The target is a bacterial four helix bundle protein, possibly a single domain of it.

Target sequence: MQSLGNILKTKTVDKNKYIFREFQDYGVRLAEDLGDLAHKSLYIRLAKTVDRQILEQCKRFVIDSNANNKGALFMWKMKQLHQKVHNT

Starting nanobody (VHH), numbered sequentially along the chain: QVQLVETGGGLVQPGGSLRLSCTASGFTSIVLAMNWVRQAPGKGLEWLSSISAYDGSTLYADSVKGRFTISRDNAKNTLYLQMNSLQPDDTAVYFCAKEVFDDALEWRRYWGQGTQVTVSS

Here is the predicted structure of the unmutated complex.
């Protein structure tokens, strides 16, 4: 029978695995939706570091577009939102 | 490593044509735009043309509009500049530049080393 300490450590590790897996899952799905799986590690890093609402706003903008390269348009839109926040 | 290499420069007579190429290697970043820029002797950088990576739309400086044509071949990772009706004041070092979003989550511009174009009788 595992000790209580081992059970708590196992739950802590499982929580950290869920957090990492959530970022990985979101990032991979975003790359898939944009047709840009060649850059999936970049989208995983974005999922970990950028406000999720910004990522979703950019995704909605791009999905409704006729762009030939939706990954490039996504990054362009994200840059515009970043510049809009920092410009008066 | 990340590299942009320009080729196709040289000596040409007034009224002549050249085609510049810029080949990219080592990029894992998302490309946003590709550009041609030149620097004449003793002058600053002059933007010439851009092509958007997301829809292929093009822009030209008034100084080259109608004479220069930007294009790309994504399969070869190569950017082109077709230069027609060249005149002596087109003499410059020509650079390609690539605007990307890289793995450090930064918008960056990378430059080639440049290729010399000399228009002279």

Every structure and outcome here is a computed prediction, and none comes from a binding measurement.

## Candidate 1: Phe101Leu

We begin by replacing the aromatic Phe101 in the binder's CDR3 with a smaller leucine. The starting nanobody cannot be placed reliably on the target, so its residues have no assignable partners.

According to the prediction, the variant binds worse than the parent sequence, the best design so far. Its placement is also uncertain, so contacts cannot explain the loss. Phe101 stays.

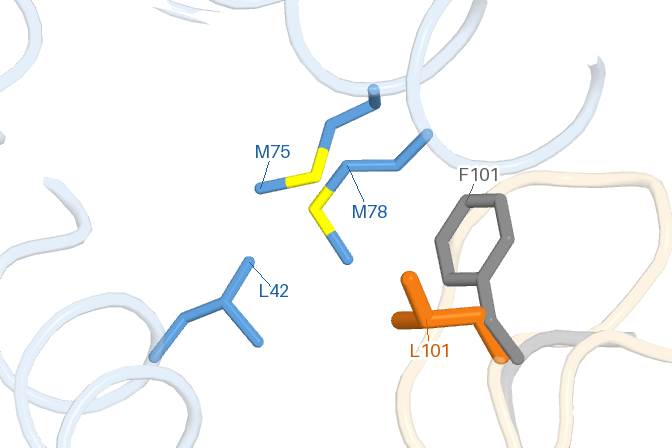
Phe101Leu near target Leu42, Met75 and Met78, with the old binder laid onto the new pose (old side chain gray, new one orange, target residues blue). These views use one predicted model apiece and draw its polar contacts as dashes; the description keeps to bonds found in a majority of the models.

## Candidate 2: Leu32Phe + Ala53Pro

This candidate enlarges Leu32 in CDR1 and puts a backbone-restricting proline at position 53 in CDR2. Neither original residue has known contacts.

Set against the parent sequence, its predicted binding is inferior. No dependable binding mode emerges, and we cannot tell which replacement is responsible. Both are dropped.

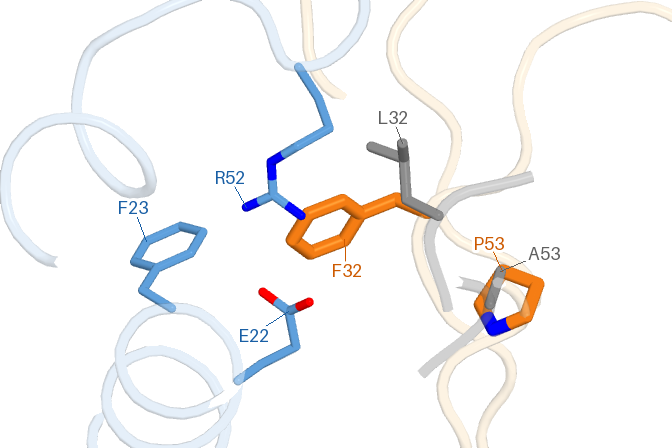
Leu32Phe + Ala53Pro with target Glu22, Phe23 and Arg52, the old binder overlaid on the new pose.

## Candidate 3: Ile30Asn + Leu32Ala

Two hydrophobic CDR1 residues with undefined partners change together: Ile30 becomes polar and Leu32 shrinks to a methyl group.

Predicted affinity is diminished versus the parent sequence, which we keep. Losing nonpolar surface may be the cause, but the modelled complex is too uncertain to show it.

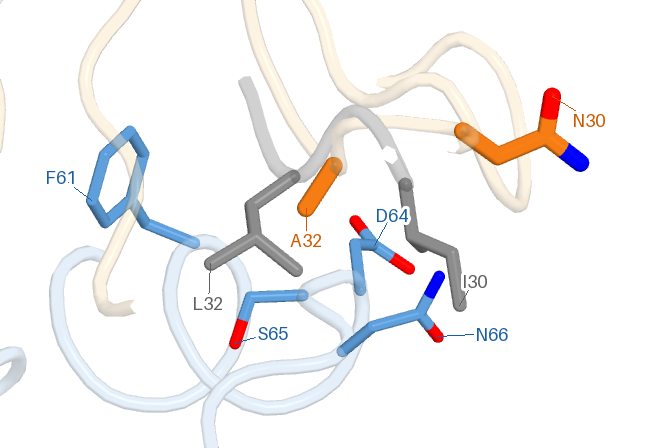
Ile30Asn + Leu32Ala with target Phe61, Asp64, Ser65 and Asn66, the old binder overlaid on the new pose.

## Candidate 4: Trp107Ser

Here a small, polar serine replaces the bulky Trp107 of CDR3, whose contacts are likewise unknown.

For this variant, the interface is predicted to bind worse. There is still no trustworthy pose from which to read a reason, and Trp107 remains.

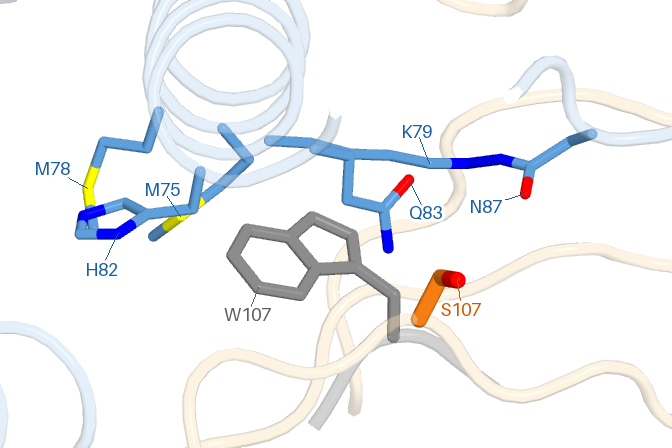
Trp107Ser beside target residues including Met75, Met78, Lys79 and His82.

## Candidate 5: Thr28Ser

Thr28 in CDR1, also without assigned partners, loses its methyl group and keeps its hydroxyl.

If we introduce Thr28Ser, we see roughly steady predicted binding. The placement stays unresolved, and the methyl group seems to matter little. The starting sequence remains the parent.

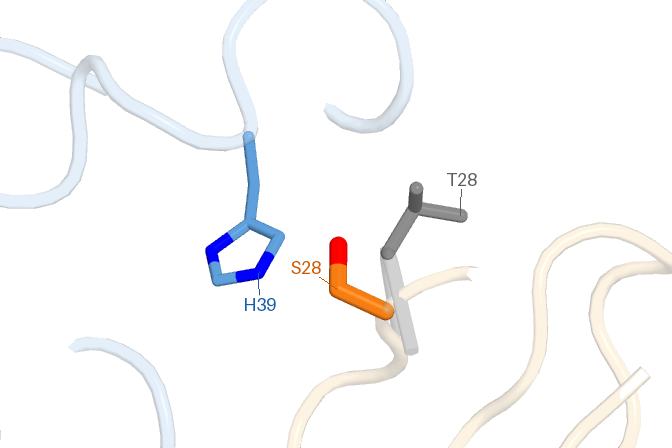
Thr28Ser beside target His39.

## Candidate 6: Thr28Tyr + Tyr54Phe

Binder position 28 now gains an aromatic ring, while Tyr54 in CDR2 loses its hydroxyl. Neither old residue has a defined place on the target.

According to the prediction, this variant binds far better than the parent sequence, and the complex is now well defined. Binder Tyr28 rests against target His39 and Leu42 and hydrogen bonds to Ser41 and the backbone of Ala38. Binder Phe54 lies against target Ala72, Leu73 and Trp76, with backbone-to-backbone hydrogen bonds to Asn68 and Asn69.

The rings plausibly anchor two separate patches where a target loop meets a helix, though this candidate cannot divide the credit. Both replacements enter the new parent sequence.

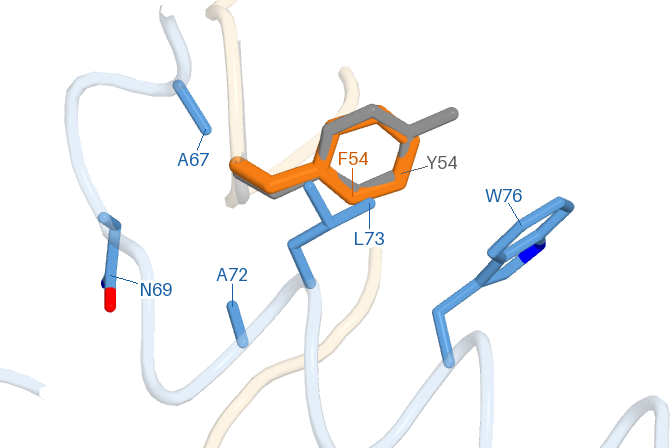
Tyr54Phe with target Ala67, Asn69, Ala72, Leu73 and Trp76.

## Candidate 7: Trp107Phe

In the new parent, binder Trp107 contacts target Met78, Lys79 and His82 and hydrogen bonds to the backbone of Met75. We substitute the smaller ring of phenylalanine.

Set against the parent sequence, the variant's computed binding is about indistinguishable. Phe107 meets target Met75, Met78 and Lys79, giving up the hydrogen bond and His82, while binder Ile30 loses target Ala72. An aromatic ring appears sufficient here, even without that bond. With no gain, we keep Trp107.

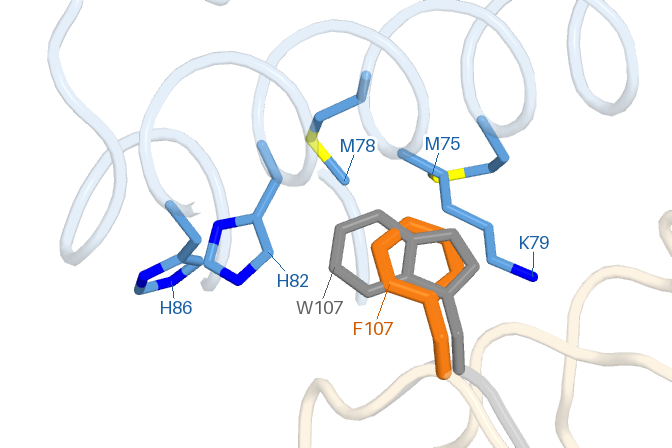
Trp107Phe with target Met75, Met78, Lys79, His82 and His86.

## Candidate 8: Tyr28Ser

Serine keeps a hydroxyl at binder position 28 but removes the ring that covers target His39 and Leu42.

Predicted affinity is greatly diminished versus the parent sequence. Ser28 only grazes those residues, and the hydrogen bonds to target Ala38 and Ser41 disappear. New contacts from binder Phe101 to target Leu42 and binder Leu105 to target Thr49 do not compensate. Tyrosine probably supplies both packing surface and reach, and it stays.

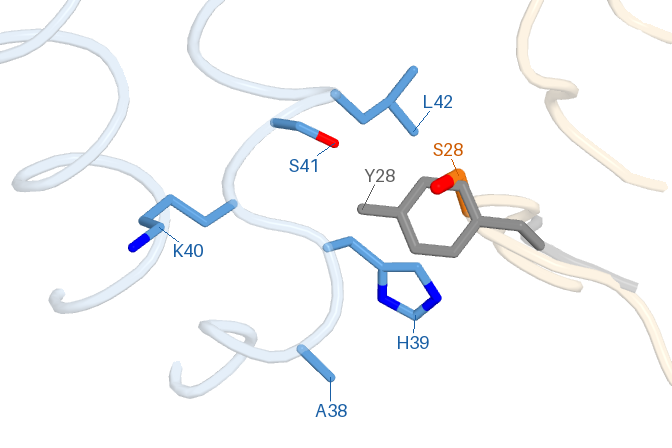
Tyr28Ser beside the target stretch from Ala38 to Leu42.

## Candidate 9: Phe54Trp

Binder Phe54, seated on target Ala72, Leu73 and Trp76, grows into a tryptophan.

For this variant, the interface is predicted to bind better. Trp54 has the same partners and the same backbone bonds to target Asn68 and Asn69, while binder Ile30 loses target Ala72. No new partner explains the gain, but the larger indole may cover this hydrophobic patch more fully. Trp54 joins the parent sequence.

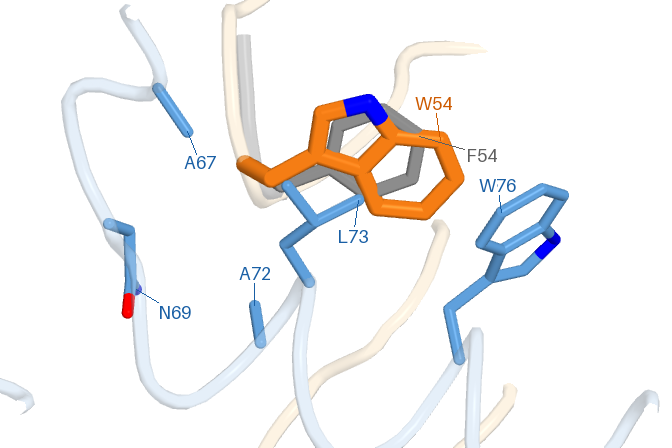
Phe54Trp with target Ala67, Asn69, Ala72, Leu73 and Trp76.

## Candidate 10: Ser52Gln

Ser52 in CDR2 makes no consistent contact with the target. Glutamine offers a longer polar side chain.

If we introduce Ser52Gln, we see tighter predicted binding. Gln52 has no lasting target partner either, so contacts do not explain the result. An indirect effect on the loop carrying Trp54 is one possibility. Gln52 is carried forward.

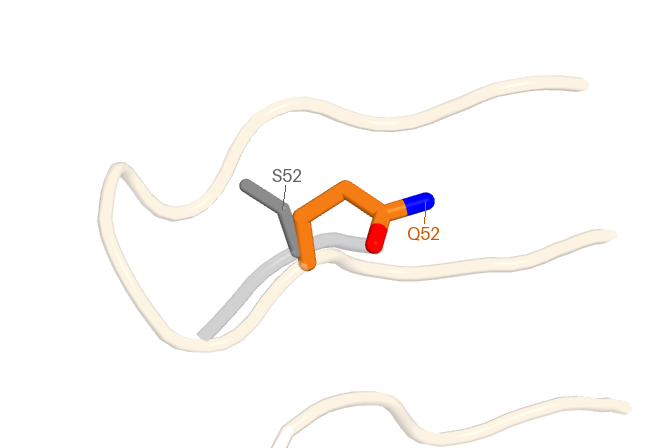
Ser52Gln, with no target residue near enough to draw.

## Candidate 11: Asp55Phe + Phe101Glu

Binder Asp55, which only brushes target Asn68, becomes aromatic. Meanwhile binder Phe101, which sits against target Leu46 and Met75, becomes acidic.

According to the prediction, the variant binds far worse than the parent sequence, and it can no longer be placed reliably. A charge facing leucine and methionine is a likely cause, although Asp55Phe may contribute. Neither replacement is kept.

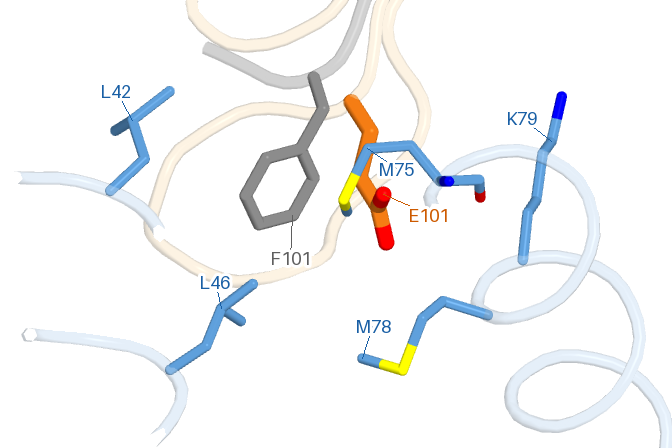
Phe101Glu, with the variant laid onto the earlier design's pose, near target Leu42, Leu46, Met75, Met78 and Lys79.

## Candidate 12: Tyr28Asp

A short, charged aspartate replaces binder Tyr28, which engages target Ala38, His39, Ser41 and Leu42.

Set against the parent sequence, the variant's predicted binding is far inferior. Asp28 retains only a glancing contact with target His39. Binder Ser29 loses its backbone hydrogen bond to that histidine, and binder Trp107 loses its packing against target Met75.

Binder Ile30, Phe101 and Leu105 pick up target Ala72, Met78 and Thr49, respectively, but these gains apparently cannot replace the tyrosine anchor. We keep Tyr28.

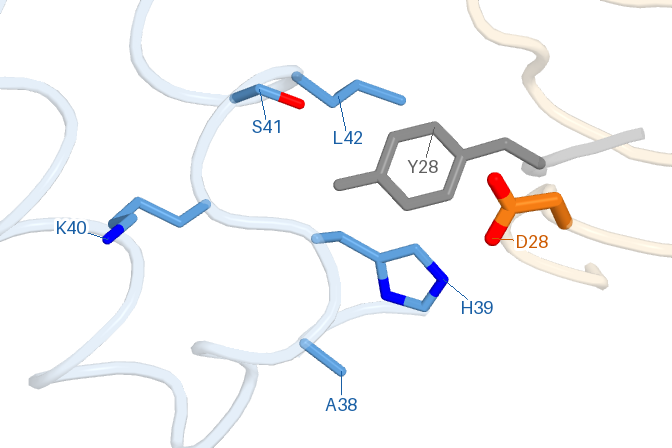
Tyr28Asp beside the target stretch from Ala38 to Leu42.

## Candidate 13: Ile30Arg

Binder Ile30 nestles among target His39, Leu42, Tyr43 and Met75. Its replacement is a long, positively charged arginine.

Modelled affinity falls sharply versus the parent sequence, and no reliable pose remains. This largely nonpolar site probably accommodates neither the length nor the charge. Ile30 stays.

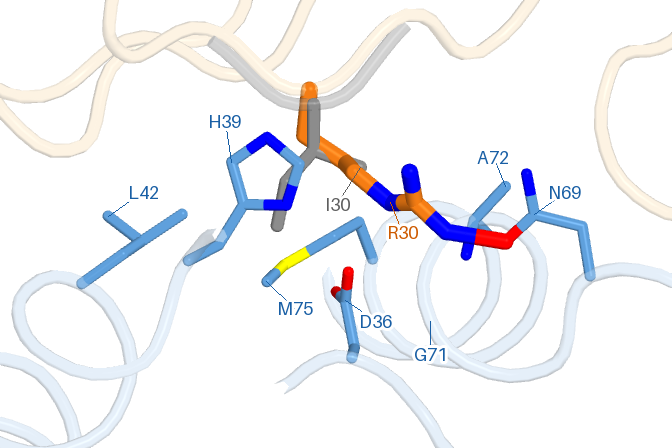
Ile30Arg among target residues including Asp36, His39, Leu42 and Met75.

## Candidate 14: Trp107Leu

In the current parent, binder Trp107 lies along target Met75, Met78, Lys79 and His82. Leucine keeps the position hydrophobic but has no ring.

For this variant, the interface is predicted to bind far worse, and its geometry becomes uncertain. Since phenylalanine is tolerated in an earlier parent, this helix face seems to need a broad, flat side chain, with hydrophobicity alone insufficient. The parent is unchanged.

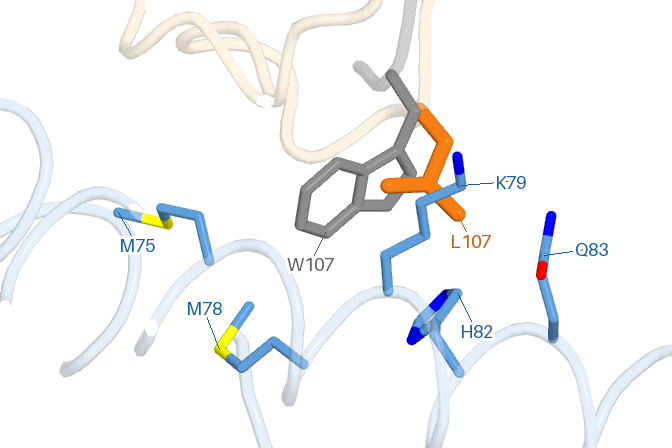
Trp107Leu with target Met75, Met78, Lys79, His82 and Gln83.

## Candidate 15: Tyr28Asp + Trp54Phe

Aspartate replaces binder Tyr28 at target His39 and Leu42, while phenylalanine replaces binder Trp54 at target Ala72, Leu73 and Trp76.

If we introduce both, we see much looser predicted binding. Phe54 preserves the packing partners and backbone bonds, but Asp28 merely skims target Ala38, His39, Ser41 and Leu42. Tyr28Asp alone already causes a large loss, so it probably dominates here. The pair is discarded.

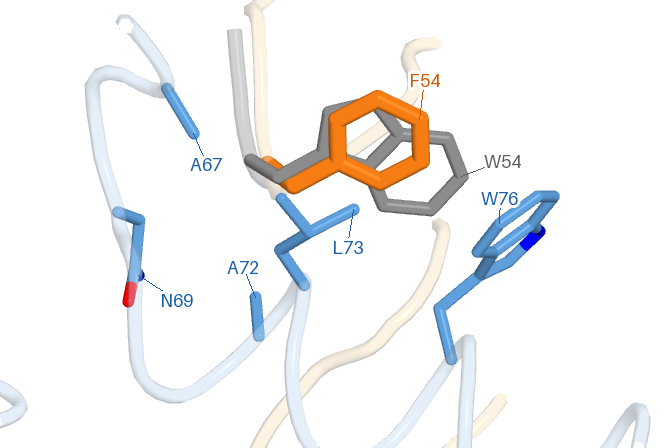
Trp54Phe with target Ala67, Asn69, Ala72, Leu73 and Trp76.

## Candidate 16: Tyr28Asp + Trp54Tyr

The same binder residues, facing the same target patches, now become aspartate and tyrosine.

According to the prediction, this variant binds far worse than the parent sequence. Tyr54 keeps the contacts of Trp54, and Asp28 hydrogen bonds to target Ser41. Binder Phe101 and Leu105 gain target Met78 and Thr49, respectively, while binder Trp107 loses target Met75.

A hydrogen bond without the ring seems insufficient at position 28, and that loss obscures any effect of Tyr54. We keep neither replacement.

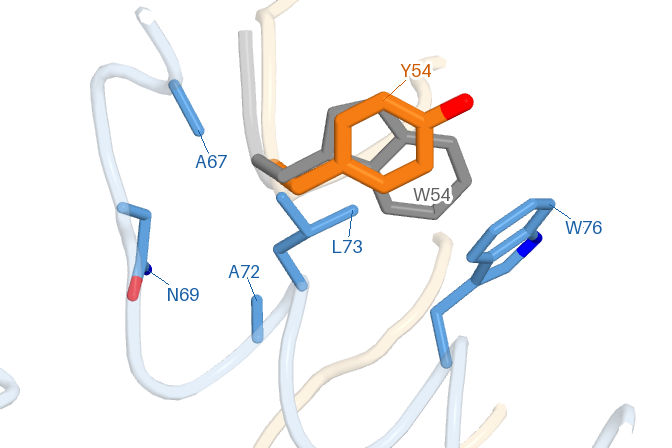
Trp54Tyr with target Ala67, Asn69, Ala72, Leu73 and Trp76.

## Candidate 17: Leu32Trp

Binder Leu32, in contact with target Met75 and Trp76, becomes a much bulkier tryptophan.

Predicted affinity is greatly diminished versus the parent sequence. Trp32 reaches target Ala72, Trp76 and Lys79, and binder Trp54 adds target Ala67. However, neither binder position 32 nor Trp107 now packs against target Met75. The indole may crowd its neighbours and disturb the fit around that methionine. Leu32 stays.

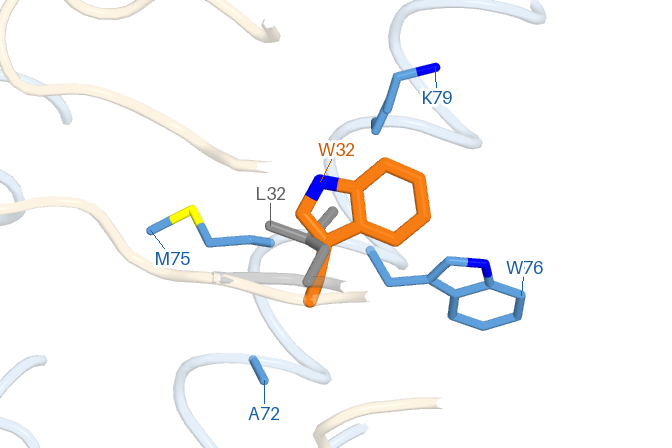
Leu32Trp with target Ala72, Met75, Trp76 and Lys79.

## Candidate 18: Ile30Phe

A rigid phenyl ring replaces the branched side chain of binder Ile30 among target His39, Leu42, Tyr43 and Met75.

Computed affinity drops far below that of the parent sequence. Phe30 exchanges target Tyr43 for Gly71 and Ala72, while binder Tyr28 loses its hydrogen bonds and its packing against target His39. Binder Phe101 gains target Leu42 and Met78, and binder Leu105 gains target Thr49. The extra bulk probably dislodges Tyr28, outweighing those additions, so Ile30 is kept.

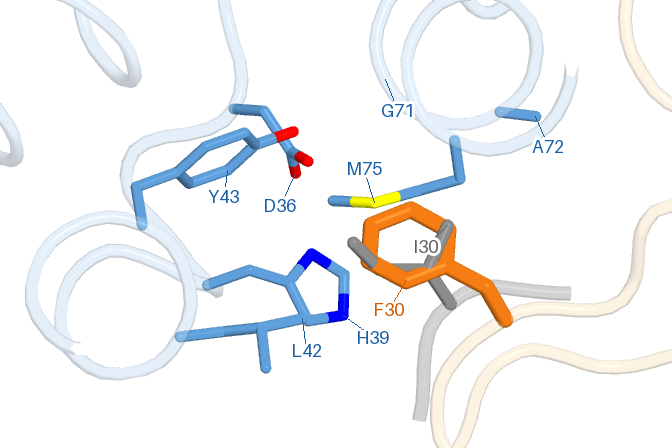
Ile30Phe among target residues including His39, Leu42, Tyr43, Gly71, Ala72 and Met75.

## The final design and what the target favors

The best design overall is candidate 10, which carries Thr28Tyr + Ser52Gln + Tyr54Trp. It has a confidently modelled interface and is predicted to bind far better than the starting nanobody.

Final sequence: QVQLVETGGGLVQPGGSLRLSCTASGFYSIVLAMNWVRQAPGKGLEWLSSIQAWDGSTLYADSVKGRFTISRDNAKNTLYLQMNSLQPDDTAVYFCAKEVFDDALEWRRYWGQGTQVTVSS

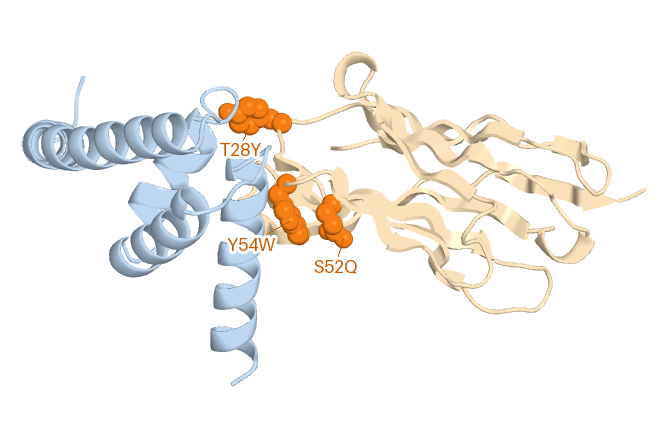
The final complex, with the target pale blue, the binder pale orange and side chains that differ from the start as orange spheres.

The predictions favor aromatic anchors around a snug aliphatic centre. At binder position 28 they favor tyrosine, which combines packing on target His39 and Leu42 with hydrogen bonds to Ala38 and Ser41. At binder position 54 they prefer tryptophan to phenylalanine against target Ala72, Leu73 and Trp76. Binder position 107 calls for a ring, tryptophan or phenylalanine, along target Met75, Met78 and Lys79.

In the centre, binder Ile30, Leu32 and Phe101 surround target Met75 and are favored over every alternative tried. At the edges, the backbones of binder Ser29 and Asp103 bond to target His39 and Arg45, respectively, and binder Leu105 leans on that arginine. Glutamine is preferred to serine at binder position 52 despite having no steady contact.

The predictions argue against short polar residues at binder position 28, nonaromatic residues at 107, extra bulk at 30 or 32, and charge at 30 or, less certainly, 101. They reward a larger side chain where it preserves the anchors, and they do not reward extra contacts gained at an anchor's expense.